# Mutations at a nanobody interface with a phage SPOR domain protein

The nanobody covers a surface where a helix rich in lysine and arginine lies beside a hydrophobic patch. The target is a SPOR domain-containing protein, possibly a single domain of it, from unclassified Caudoviricetes. All structures and outcomes here come from computational prediction, not experiment.

Target sequence: MSAKAKATMSRREELRIRERAVCMVYLDTEDVASRSAVERKFIRRQAKRHYKLDHARQHPFVVEFRTDAWDDQYWMMSTKSFRSERSADRAAEKLRKVGLSAVVIDNPLYVG

Starting nanobody: EVQLVESGGGLVQAGGSLRLSCVASGIDIEDDLLAWYRQPPGNERDWVATIIDGGTIYADSVKGRFTVSRDNAKNTLYLQMNSLEPEDTATYYCWDFDDDIWGQGTLVTVSS

Numbering is sequential along each chain and follows no antibody scheme. Mutations are always in the binder, and each design is built on and compared with the best design so far.

## 1. T50K/I52V

T50K/I52V is predicted to bind far worse than the start, with no reliable pose. In CDR2, T50 had hydrogen-bonded to the backbone of target V98, and I52 had rested against target F65 and W70. Lysine may be a poor match for this hydrophobic patch.

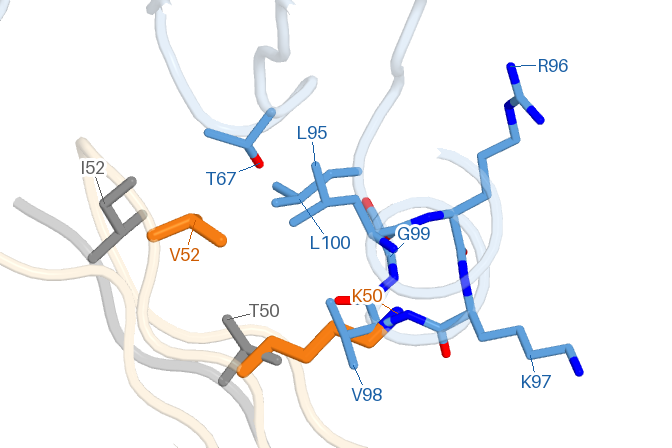
T50K/I52V overlaid on the earlier pose near target V98 and L100, with old side chains gray, new ones orange and target residues blue. In every panel, a dashed line is a polar contact in that particular model; a bond that most other predictions lack is treated as absent in the text.

## 2. E30D/L33W/I57M

With E30D/L33W/I57M, the modelled interaction gets much weaker and the pose becomes uncertain. E30 had only grazed target K48, whereas L33 had contacted target F65 and L100, and I57 target G99 and L100. Tryptophan may be too bulky for position 33.

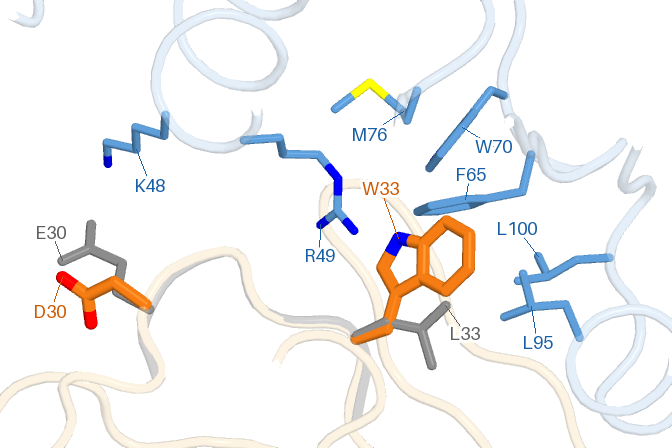
E30D/L33W overlaid on the earlier pose near target K48, F65 and L100.

## 3. I52V/D53A/D98E

I52V/D53A/D98E is predicted to bind better and becomes the best design so far. The pose shifts. V52 retains target F65 and W70 and adds M76, while A53 gives up the salt bridge to target R45. In CDR3, E98 loses the bridge to target R49 but lies against R11 and hydrogen-bonds to T79 and K80. CDR1 gains backbone hydrogen bonds to target R16 and K48, so the benefit may lie in the new placement.

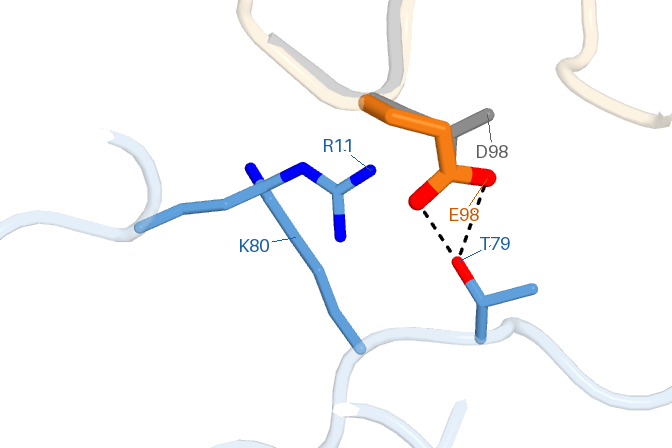
D98E near target R11, T79 and K80, with the old binder overlaid on the new pose.

## 4. I27V/G55A/D99E

The modelled interaction gets stronger with I27V/G55A/D99E, and these mutations are carried forward. V27 remains peripheral, and A55 now packs against target W70. E99 keeps the salt bridge to target R11 and adds one to K48, plausibly through its longer reach.

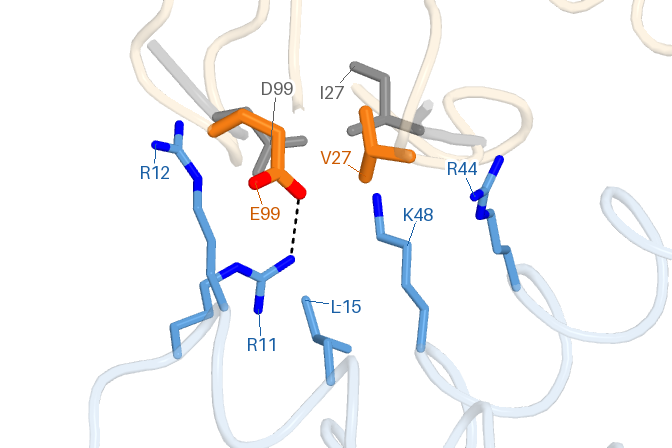
I27V/D99E near target R11, R44 and K48.

## 5. L33Y/A35L/G54F

L33Y/A35L/G54F is predicted to bind much worse. Y33 exchanges target L95 for R45 and F65, L35 presses against target V98, and F54 meets target V38 and K41. The pose moves, and binder D28 loses target K41, R44 and R45. The added bulk may displace the binder.

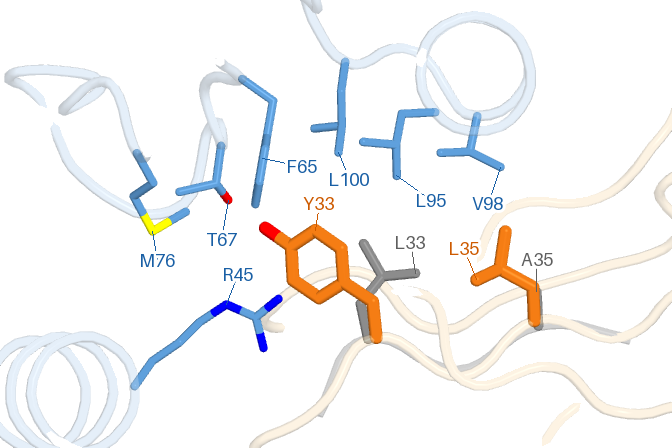
L33Y/A35L near target R45, F65 and V98, with the old binder overlaid on the new pose.

## 6. G26A/I57K/D100V

G26A/I57K/D100V weakens the modelled interaction. A26 loses the backbone hydrogen bond to target R16, and V100 loses the salt bridge to target K94. K57 pairs with target D68 but leaves T67 and L100. The new charge pair apparently does not offset these losses.

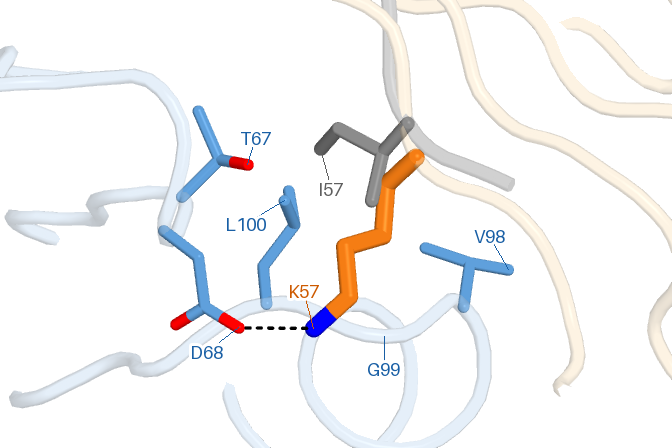
I57K near target T67, D68 and L100.

## 7. G26W/A35M/E99G

Predicted binding is worse for G26W/A35M/E99G. M35 adds packing against target V98, but neither W26 nor G99 makes a lasting contact. The hydrogen bond to target R16 and the salt bridges to R11 and K48 disappear, which may explain the decline.

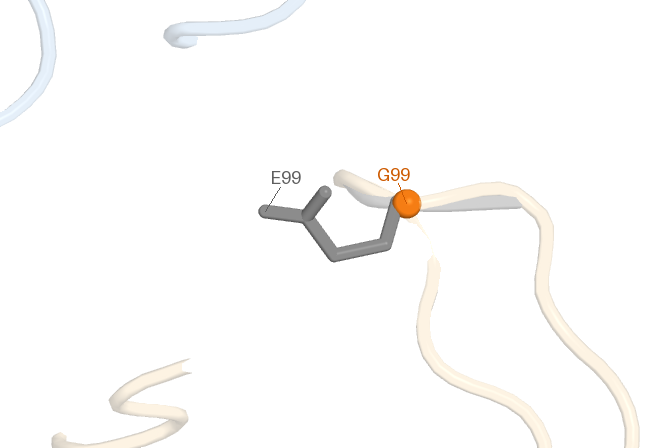
E99G with the old binder overlaid on the new pose and no target residue close enough to draw.

## 8. G26W/L33E/D100L

G26W/L33E/D100L makes the modelled interaction far weaker, leaving no dependable pose. Beyond changing G26, it removes the acid paired with target K94 and puts a charge where L33 met target L95. Burying a carboxylate there is probably costly.

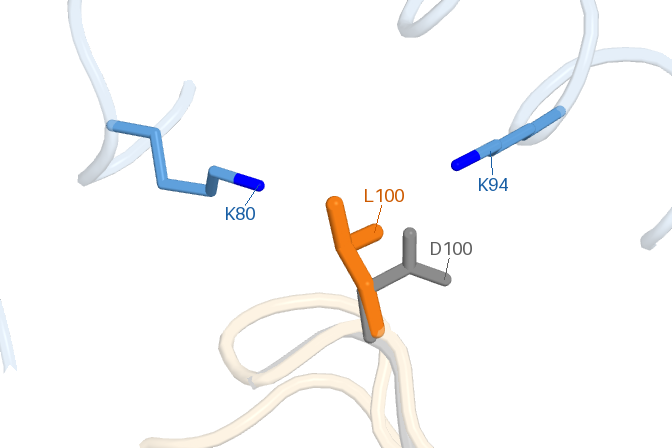
D100L overlaid on the earlier pose near target K80 and K94.

## 9. V27I/D28E/F97W

V27I/D28E/F97W is predicted to bind worse. I27 stays marginal, E28 adds a salt bridge to target R44, and W97 extends the phenylalanine's packing to target S78, K80 and F82. However, binder E30, D31 and E99 lose their respective bridges to target K41, R45 and K48, perhaps outweighing the gains.

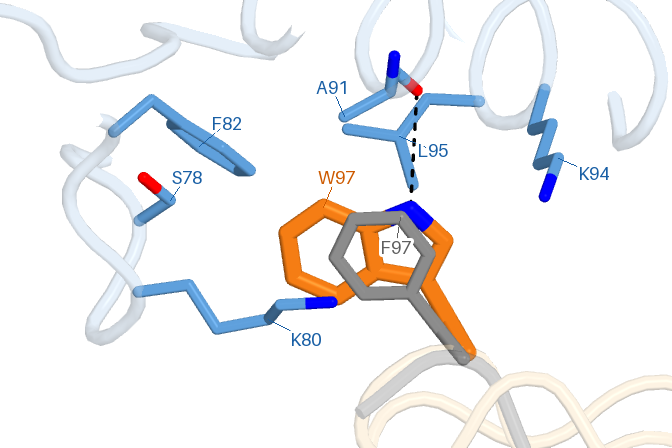
F97W near target S78, F82, A91 and L95.

## 10. D28Y/E98W/E99W

The modelled interaction is essentially unchanged by D28Y/E98W/E99W, and design 4 remains the best so far. Y28 loses the salt bridge to target K41, and W99 those to R11 and K48. W98 spreads over target Y51, K52, H55, T79 and K80, while W99 packs against target R11 and L15. Aromatic packing seems to compensate for the lost charge pairs.

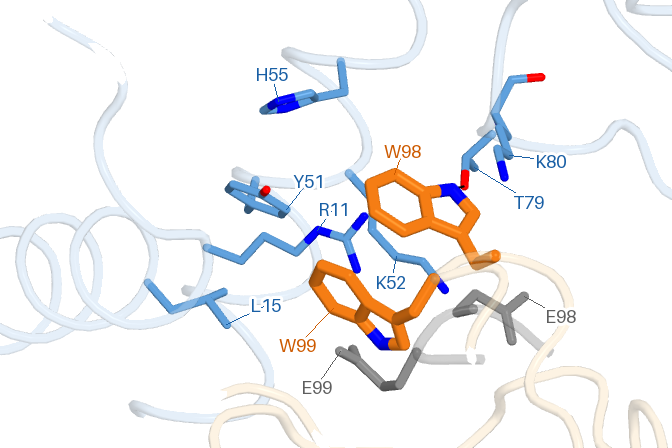
E98W/E99W near target R11, L15, Y51 and H55.

## 11. D28E/E30P/D100V

D28E/E30P/D100V is predicted to bind far worse and yields no trustworthy pose. D28 had paired with target K41, E30 with K41 and R45, and D100 with K94. Only position 28 stays acidic, and proline may also distort CDR1.

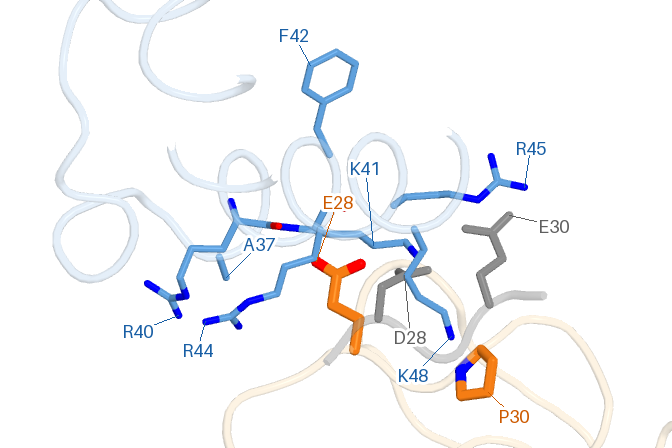
D28E/E30P overlaid on the earlier pose near target K41, R44 and R45.

## 12. V27F/E30Q/L33N

The modelled interaction weakens sharply with V27F/E30Q/L33N, and the binder has no clear placement. V27 had made little contact. Glutamine lacks the charge that paired E30 with target K41 and R45, and asparagine is probably too polar to replace L33 against target L95.

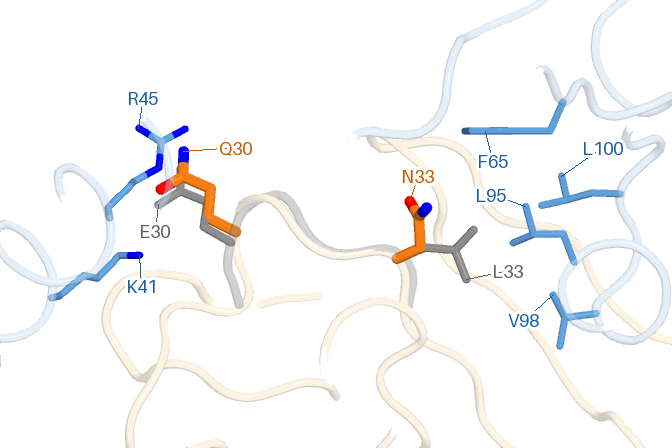
E30Q/L33N overlaid on the earlier pose near target K41, R45 and L95.

## 13. D28T/A53R/F97W

D28T/A53R/F97W is predicted to bind worse. T28 loses the salt bridge to target K41, and W97 gains packing on target S78 and K80 but leaves A91. R53 contacts target M76, as alanine did. Removing an acid and adding a base probably suits this positive surface poorly.

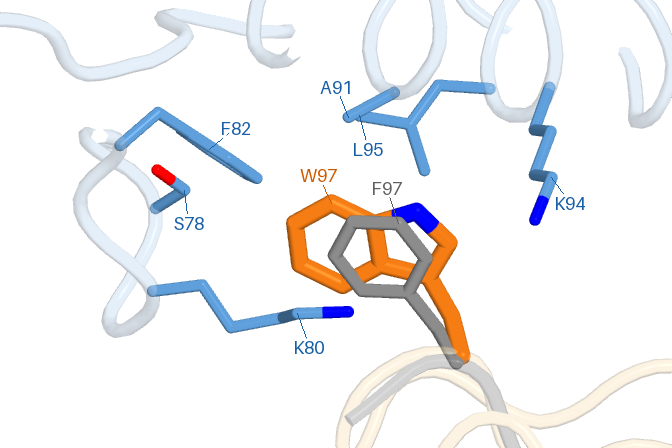
F97W near target S78, K80 and L95.

## 14. A35E/W95L

A35E/W95L greatly weakens the modelled interaction, and no convincing pose remains. A35 had lain just within reach of target V98, an unpromising neighbour for a charge. Leucine also lacks the broad ring with which W95 covered target K94.

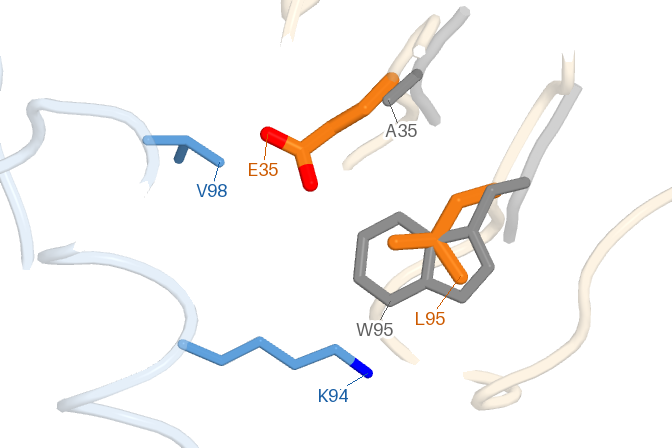
A35E/W95L near target K94 and V98.

## 15. D31S/I57F/W95F

Predicted binding is far worse with D31S/I57F/W95F, and the pose is unresolved. Serine cannot replace the salt bridge from D31 to target R45. Phenylalanine may fit poorly where I57 met target T67, G99 and L100, and it offers target K94 a smaller ring than W95 did.

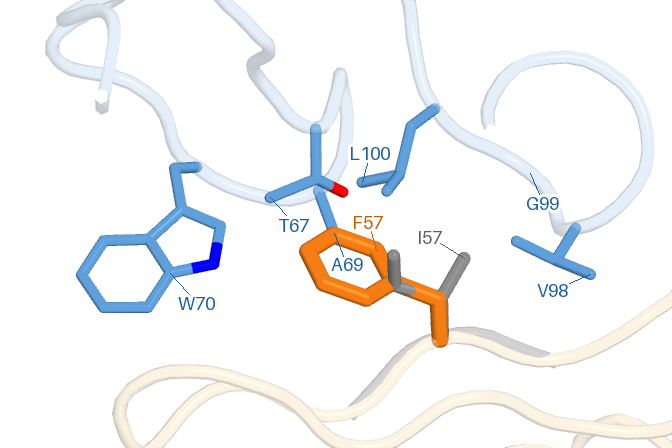
I57F overlaid on the earlier pose near target T67, G99 and L100.

## 16. E30Q/L33Y/T50V

E30Q/L33Y/T50V is predicted to bind much worse, without a credible pose. It removes the charge facing target K41 and R45 and the hydroxyl near the backbone of target V98, and enlarges the residue against target L95. Every replacement of L33 has accompanied a large decline, suggesting a snug site, though none is tested alone.

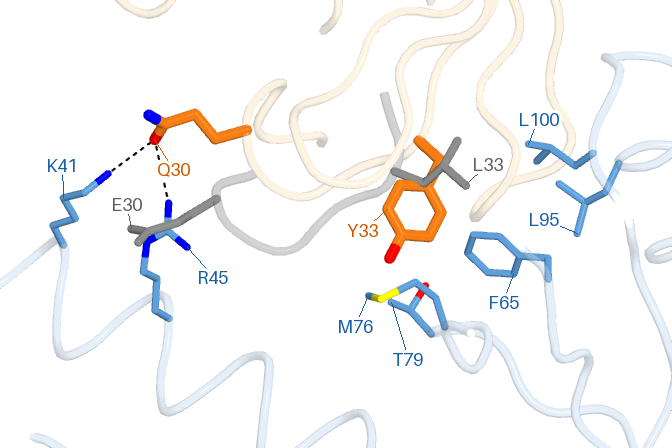
E30Q/L33Y near target K41, R45, F65 and L95.

## 17. G26D/E30G/F97Q

With G26D/E30G/F97Q, the modelled interaction gets weaker. D26 trades the hydrogen bond to target R16 for a salt bridge to R44, while G30 loses the bridges to target K41 and R45. Q97 keeps target L95 but leaves K80 and A91. Binder L33 and V52 also lose contact with target L95 and F65, respectively, suggesting a looser hydrophobic centre.

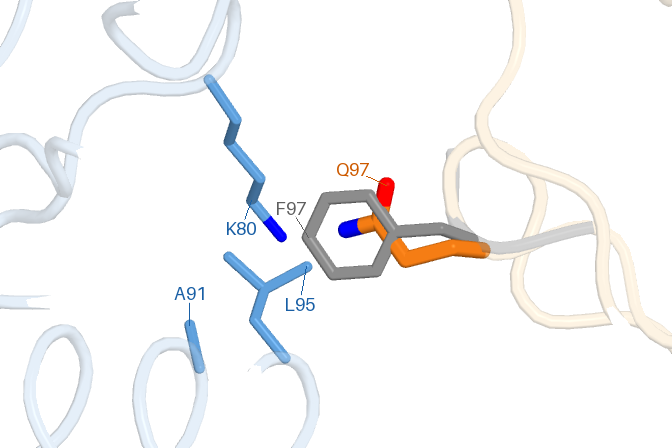
F97Q near target K80, A91 and L95.

## 18. D32E/G54D

D32E/G54D is predicted to bind better and replaces design 4 as the best so far. E32 switches its salt bridge from target K48 to K52, and binder D31 takes up K48. Where glycine made no lasting contact, D54 pairs with target K41 and R45, which binder D28 releases. CDR1 and CDR2 now share the basic helix, a plausible source of the gain.

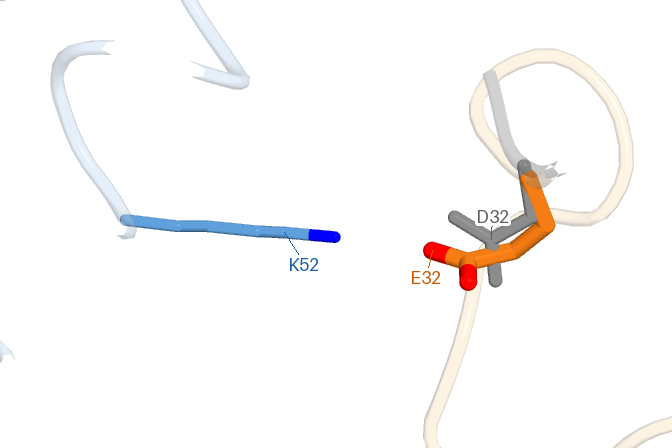
D32E near target K52, with the old binder overlaid on the new pose.

## 19. T50L/A53Y/F97W

T50L/A53Y/F97W strengthens the modelled interaction, and the mutations are kept. L50 exchanges the hydrogen bond to target V98 for packing against L100. Y53 retains target R45, W70 and M76 and adds packing and a hydrogen bond with R49. W97 adds target V63, F65 and S78 and hydrogen-bonds to the backbone of A91. Fuller coverage of the hydrophobic patch may be responsible, but F97W also appears in designs 9 and 13, so it is no guarantee of improvement.

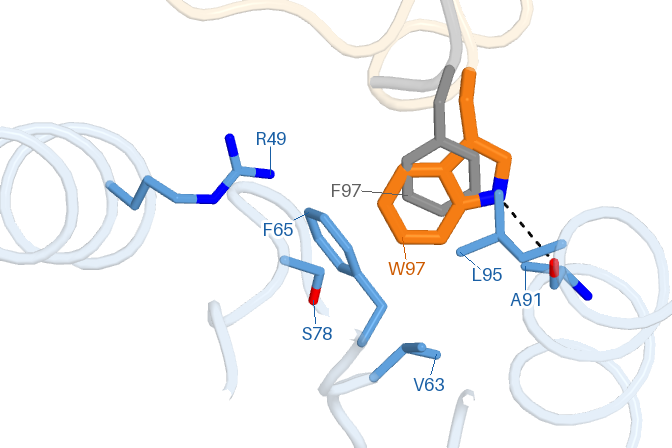
F97W near target V63, F65, A91 and L95.

## What the predictions favor

Design 19 is the best overall, with a confidently modelled interface, and is predicted to bind far better than the start. It carries I27V/D32E/T50L/I52V/D53Y/G54D/G55A/F97W/D98E/D99E.

Final nanobody: EVQLVESGGGLVQAGGSLRLSCVASGVDIEDELLAWYRQPPGNERDWVALIVYDATIYADSVKGRFTVSRDNAKNTLYLQMNSLEPEDTATYYCWDWEEDIWGQGTLVTVSS

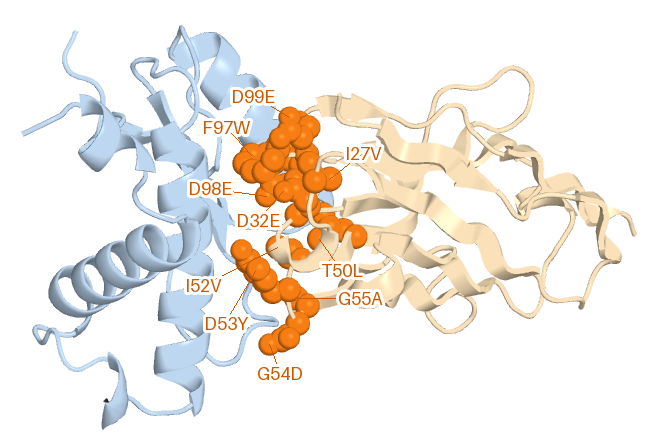
The final complex, with the target pale blue, the binder pale orange and side chains that differ from the start as orange spheres.

The predictions favor acids around a hydrophobic centre. Binder E30, D31, E32, D54 and E98 pair with target K41, R44, R45, K48, R49 and K52, while binder D100 pairs with target K94. At the centre, binder L33, L50, V52 and I57 supply aliphatic side chains for target F65, W70, L95 and L100. Large aromatics suit binder positions 47, 53, 95 and 97, which cover target V98, the R45/R49/W70/M76 cluster, K94 and the V63/F65/L95 patch, respectively.

Because mutations are tested in groups, individual effects remain inferences. The predictions argue against replacing binder L33, E30, I57 or W95, enlarging G26 or A35, removing the acid at position 100, or adding positive charge to CDR2.